A nanobody against a DUF4468 domain-containing protein

Our target is a DUF4468 domain-containing protein from Prevotellaceae: MKRILFLLSFALMGVLNMAAQGRVQGSFAPLKGESRVNFDMVFMNIHGMSEADFSTYETDWQKDKPEVVGIFTNDANRTLGDGLTIGHFPDAPYTLKVVVNSVSTKGDYLCDVLLLDAQQHEIARIDALKTRGGVWGTKLNLIKQGAESAGKACGKALKAALKKVGK

Our starting binder is this nanobody: EVQLVESGGGLVQPGGSLTLSCAASGSTDGINSMAWYRQAPGKKRELVAGITRSGIIHYMDSVKGRFTISRDNAKNSVYLQMNSLRAEDTAVYYCAAIEIVGFDEYEYWGQGTLVTVSS

Predicted starting complex, target first:
């Protein structure tokens, strides 16, 4: 009885760890043949506001947004590793689109990661990646710190999804 | 795990300069941020300066313009250049590293290095 409960506890911990990386739908198999994937990132909600409203409230947002996107992409590529590069590749056949469903006041991100074909049809996704935001500084600095954590999570989740492909 | 080793503390005259160094070893690829904290006798530990892997920097107000934090990601090291030192800068300085994994936050601390500013 103790052995069974212990094994169930380990199995539950393993399931919780996979859920923290988000649920995969569809197949990332098309990326196995690619060295590059185009990148797009959209923000649905920042601090409880639409991006348009947040840009009015925080007038430096549009100036800082390219840096936020670059931080995310750099950390995603670093954790993804060799073989596939996420970047500005408009001629690549696939696009990785990150939908930031929310950014909290502390820079916590909730993201979905979509794989789109050349016609912008969704062929795969990773849902509900949640990451903790930053530890110090201004609201824009916290959003940037959160982008590091979210980018790291995206790269790890994509790497894991690609490992399951091709079996 | 992550281990942090500080160096560079010592005795210096007011107006002088010191460079503190902190080297991280172990499982360092996951470190998001590195920082210097200080604690003077009878006071709470306070953040002096912080820097992220991407180079986002924060200073406490009293050290702005006098202290400079920098980071070498290839060496997993952080540095604090302290100029125009004052008696009130006397404290034990601690290196810290912060790793974010999903929603979990992990903190790693060095043992501290003493900085004494005295004539």
């Amino acid at each position: 009885m103790k052995r069974i409960l212990f094994l169930l506890s380990f199995a539950l911990m393993g399931v919780l760890n996979m859920a923290a990386q988000g649920r995969v739908q569809g197949s990332f198999a098309p990326l196995k043949g690619e060295s590059r994937v185009n990148f797009d990132m959209v923000f649905m909600n920042i601090h409880g506001m639409s991006e348009a409203d947040f840009s009015t409230y925080e007038t430096d947002w549009q100036k800082d947004k390219p840096e936020v996107v670059g931080i995310f992409t750099n950390d995603a590529n670093r954790t993804l590793g060799d073989g596939l590069t996420i970047g500005h590749f408009p001629d690549a056949p696939y696009t990785l689109k990150v939908v930031v469903n929310s950014v909290s006041t502390k820079g916590d991100y909730l993201c979905d990661v979509l794989l789109l074909d050349a016609q912008q049809h969704e062929i795969a996704r990773i849902d509900a990646l949640k990451t903790r935001g930053g530890v110090w500084g201004t609201k824009l600095n916290l959003i940037k710190q959160g982008a590091e954590s979210a980018g790291k999570a995206c790269g790890k989740a994509l790497k894991a999804a690609l490992k399951k492909v091709g079996k | 795990e992550v281990q942090l080793v500080e160096s560079g503390g010592g005795l210096v005259q007011p107006g002088g300069s010191l460079t503190l160094s902190c080297a991280a070893s172990g499982s360092t690829d996951g470190i998001n941020s590195m920082a210097w904290y200080r604690q003077a006798p009878g006071k709470k530990r306070e953040l002096v300066a912080g820097i992220t892997r991407s180079g986002i920097i924060h200073y406490m107000d009293s050290v702005k313009g006098r202290f400079t934090i920098s980071r070498d990601n290839a060496k997993n090291s952080v540095y604090l250049q302290m100029n125009s030192l004052r008696a009130e800068d006397t404290a034990v300085y601690y290196c810290a590293a912060i790793e974010i994994v999903g929603f979990d936050e992990y903190e790693y601390w060095g043992q501290g290095t003493l900085v004494t500013v005295s004539s």

The site combines a target loop, R132 to T138, with neighbouring strands and helices. The binder's CDR1 and CDR2 meet the helices and W136 of the target, while CDR3 lies along target K130 to R132. Numbering is sequential along each chain and follows no antibody scheme. Every structure and binding effect here is inferred by computation rather than measured. We compare each candidate with the best design so far, the reference.

We begin with E105R in CDR3, which is predicted to improve binding. The glutamate forms a salt bridge with target R132, whereas the arginine rests against that residue despite their shared charge. Arginines can stack, so perhaps packing matters more here than charge pairing. This becomes the reference.

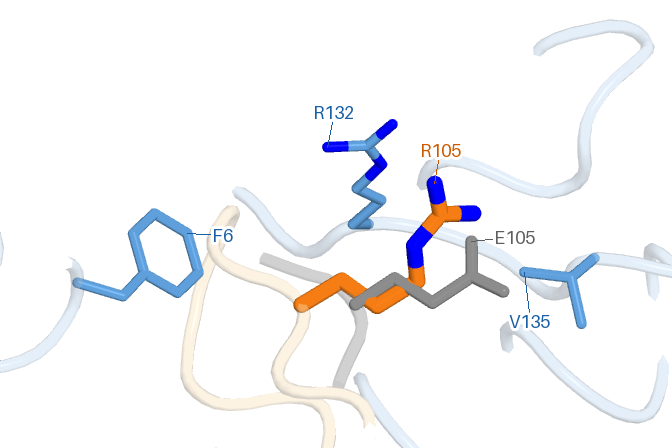
E105R beside target R132 and V135, with the old side chain gray, the new one orange and target residues blue. Only one of the repeated predictions is pictured each time, with dashes for its possible hydrogen bonds; only those that persist from model to model count as bonds in the text.

In this binder, D29S and N32Y in CDR1, with Y106E in CDR3, sharply reduce predicted binding. Beforehand, the D29 backbone hydrogen-bonds to target R78, N32 bonds to target K152, and Y106 has no stable partner. Afterwards the binder cannot be placed reliably, so contacts cannot explain the loss.

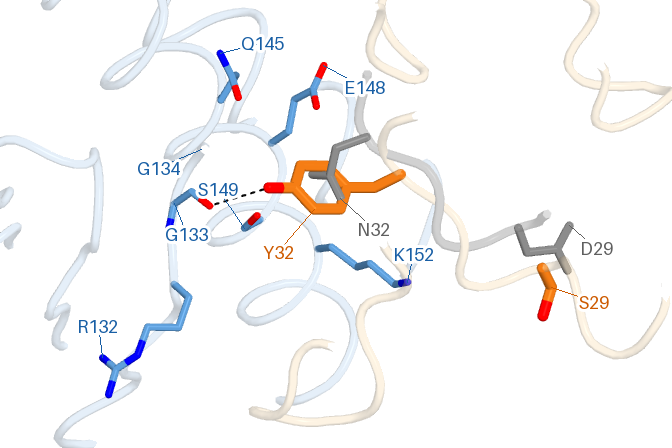
N32Y and D29S, with target Q145, E148, S149 and K152.

For F103Y in CDR3, the prediction is roughly affinity-neutral. Either ring lies against target D108, K130, T131 and R132. The new hydroxyl adds a hydrogen bond to D108 without evident benefit, and the reference stays.

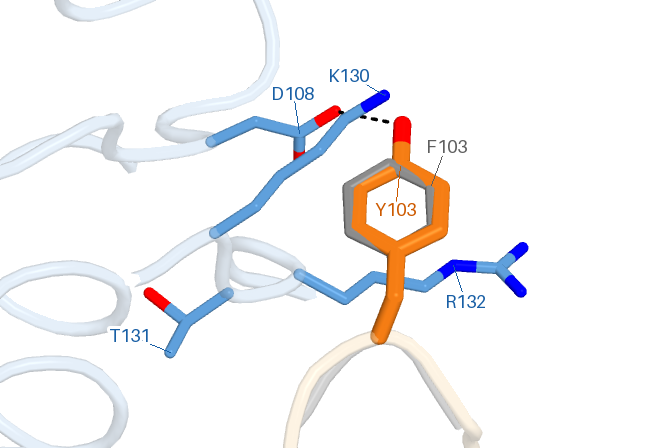
F103Y with target D108, K130, T131 and R132.

In the candidate with H58Y in CDR2 and G102E and Y106P in CDR3, modelled recognition is much poorer. Tyrosine keeps histidine's contact with target W136 and G137, and position 106 still lacks a partner, but position 102 loses its backbone pairing with target R132. The binder shifts, and despite some new contacts, CDR1 loses its bonds to target R78 and K152. Removing glycine and adding proline may distort CDR3, though no replacement is isolated.

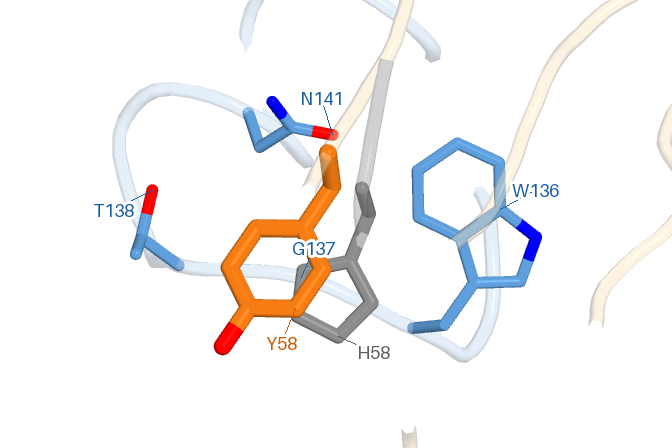
H58Y with target W136, G137, T138 and N141.

N32F in CDR1 improves computed binding. A hydrogen bond to target K152 gives way to a ring lying across target Q145, E148 and S149. The binder settles differently, releasing CDR1 backbone bonds while its I57 backbone gains one to target N141. Even polar helix residues offer carbon surface, which the ring plausibly exploits. We carry F32 forward.

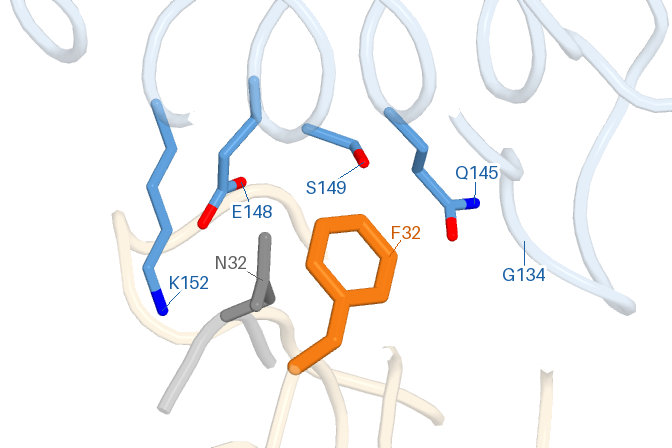
N32F with target Q145, E148, S149 and K152.

In this binder, H58D in CDR2 is expected to reduce binding. Both side chains touch target W136 and G137, so the contacts leave this unexplained. A small carboxylate may simply be a poorer neighbour for tryptophan than a ring is. We keep histidine.

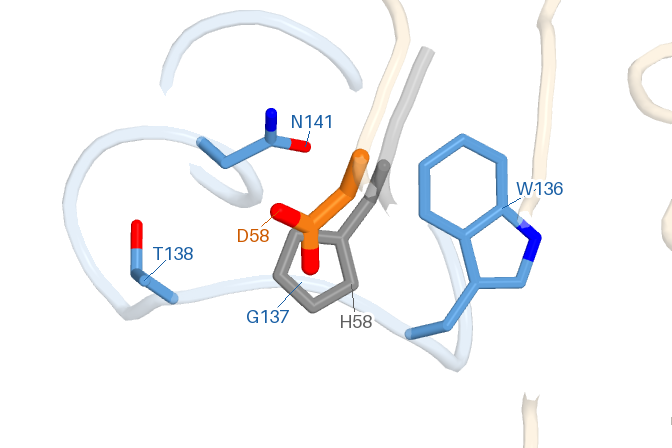
H58D with target W136 and G137.

G30N in CDR1 is computed to be about affinity-neutral. Glycine has no lasting contact here, and asparagine adds a hydrogen bond to target K152. An exposed bond may do little more than replace one to water, and glycine stays.

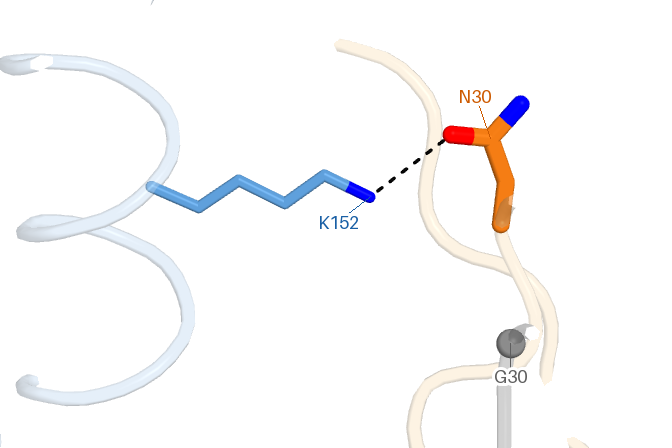
G30N with target K152.

With D29E in CDR1 and V101E and F103Y in CDR3, predicted recognition is better. Position 29 goes from grazing target K152 to having no regular partner, and position 103 keeps its contacts. Where valine was unengaged, E101 forms a salt bridge with target K156, and binder G102 gains backbone pairing with target R132. The bridge is an attractive explanation, but it is never tested alone. All three replacements enter the reference.

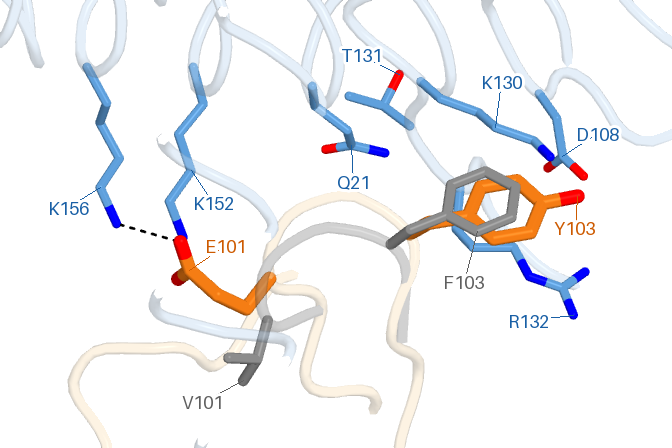
F103Y and V101E, with target K130, T131, R132 and K156.

F32N, a reversion in CDR1, weakens predicted binding. Asparagine recovers its bond to target K152, and the earlier CDR1 backbone bonds return. But the ring's contact with target Q145, E148 and S149 disappears, along with some CDR2 and CDR3 packing. This suggests that covering the helix is worth more than those bonds.

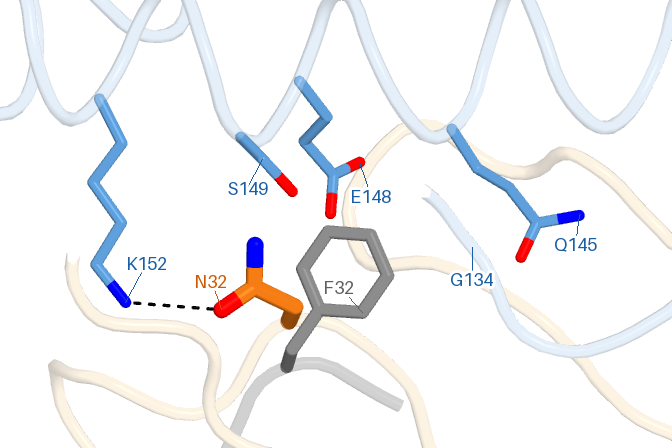
F32N with target Q145, E148, S149 and K152.

In this binder, I51L in CDR2 reduces modelled binding. Either isomer only brushes target W136. Elsewhere, target D108 trades a salt bridge with binder R105, present in the current reference, for a hydrogen bond with binder Y103. The effect may be indirect, since local contacts do not explain it. Isoleucine stays.

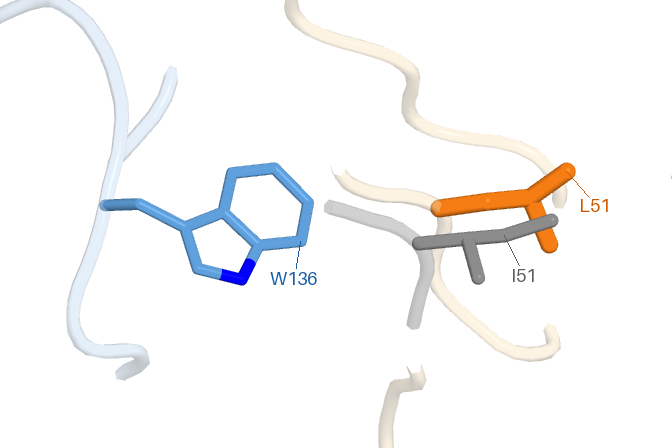
I51L with target W136.

For Y103V, R105E and Y106P together in CDR3, the prediction is strongly affinity-reducing. Valine only skims the target where tyrosine covered target K130 to R132. Position 105 loses its bridge to target D108 and its hold on R132 and G133. Proline gains contact with target V135, but the binder shifts and its E101 parts from target K156. We cannot apportion the damage among the three.

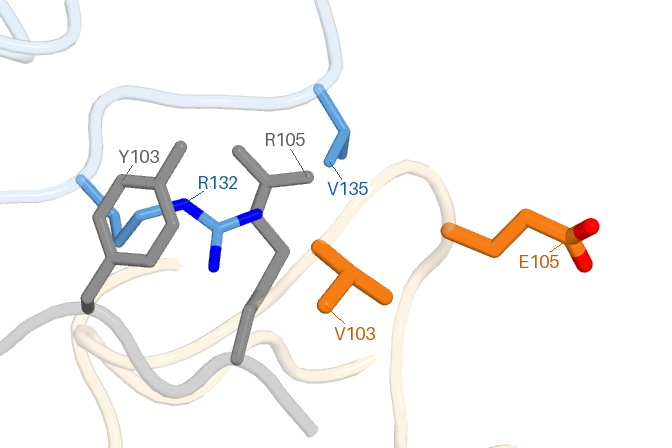
Y103V and R105E with target R132 and V135, the old binder laid onto the new pose.

With S33Y and M34G in CDR1 and G102A in CDR3, computed recognition is far poorer. Serine hardly reaches target W136, whereas tyrosine meets V135, W136 and Q145. Position 34 remains marginal to the interface, and alanine preserves the backbone bond to target R132. Although other contacts appear, binder F32, I57 and R105 lose their links to target Q145, N141 and D108, respectively. The tyrosine might crowd the interface, or losing a usually buried methionine might loosen CDR1.

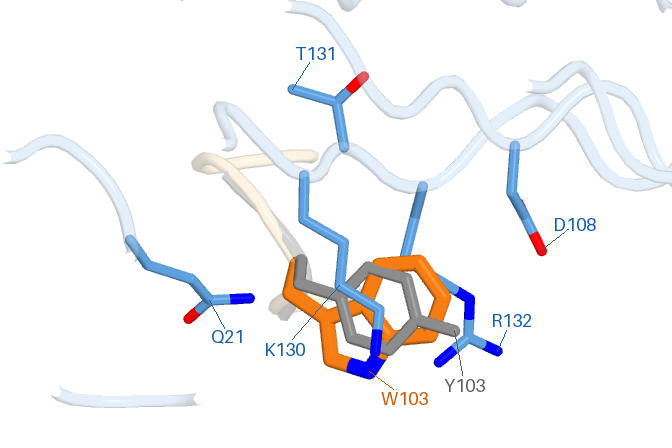
Y103W with target D108, K130, T131 and R132.

Y103W in CDR3 is the replacement that comes just before that triple in order, on the same reference, and it has essentially no effect on predicted binding. Tryptophan covers target K130 to R132 as tyrosine does and also reaches D108, but the backbone bond to R132 is lost. The surface seems to accept various aromatic rings. Neither of these candidates displaces the reference.

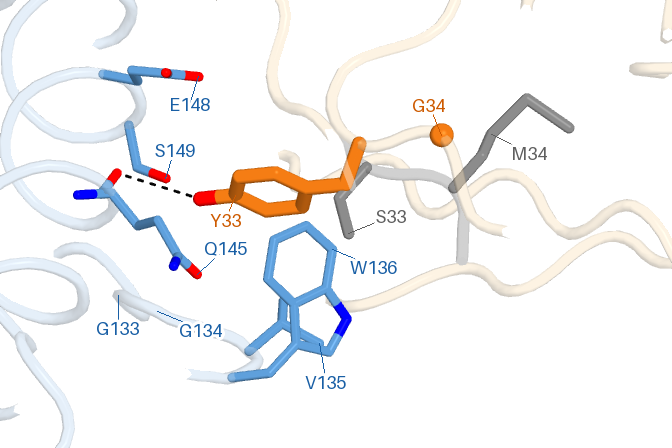
S33Y and M34G, with target V135, W136 and Q145.

In this binder, R105E alone greatly reduces predicted binding. Arginine bridges to target D108, lies against R132 and V135, and bonds to the G133 backbone. Glutamate merely grazes target L5, F6 and V135, and binder F32 loses contact with target S149. Lost packing and repulsion from D108 could both contribute.

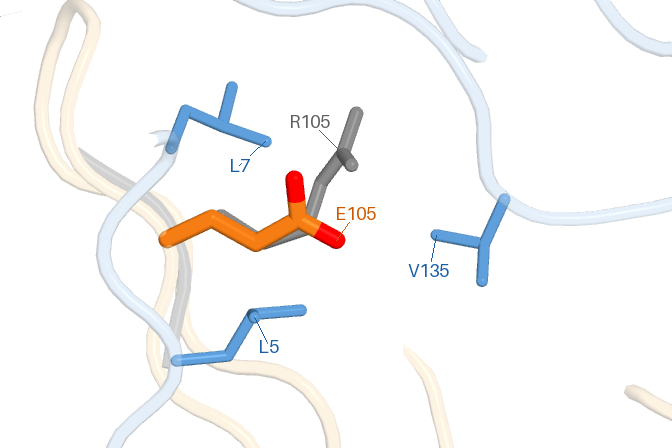
R105E with target L5, L7 and V135, the old binder laid onto the new pose.

For R105L, the prediction is roughly affinity-neutral. Leucine gives up arginine's polar bonds, and binder Y103 loses its backbone bond, yet leucine still leans on target R132. Positive charge therefore seems dispensable if that packing survives. The reference keeps arginine.

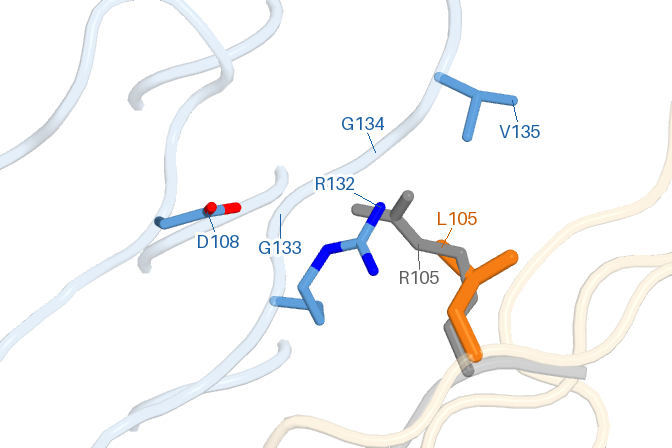
R105L with target D108, R132, G133 and V135.

The best design overall carries D29E, N32F, V101E, F103Y and E105R. Its interface is confidently modelled, and it is predicted to bind far better than the start: EVQLVESGGGLVQPGGSLTLSCAASGSTEGIFSMAWYRQAPGKKRELVAGITRSGIIHYMDSVKGRFTISRDNAKNSVYLQMNSLRAEDTAVYYCAAIEIEGYDRYEYWGQGTLVTVSS

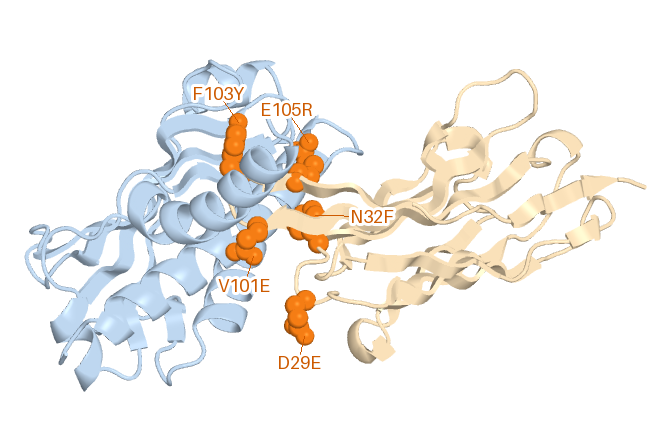
The final complex, with the target pale blue, the binder pale orange and side chains that differ from the start as orange spheres.

So what does this target want? The predictions favor phenylalanine at binder position 32, lying on the target helix around Q145 to S149, while binder T52 and S54 hydrogen-bond to target E148. They favor keeping binder H58 against target W136, and isoleucine at binder position 51. In CDR3, they favor an aromatic ring at 103 and arginine or leucine at 105, both against target R132, with G102 pairing along its backbone. Glutamate at 101, facing target K156, may help too. They argue against acids at binder positions 58 and 105, and against counting on an extra hydrogen bond to improve a design by itself.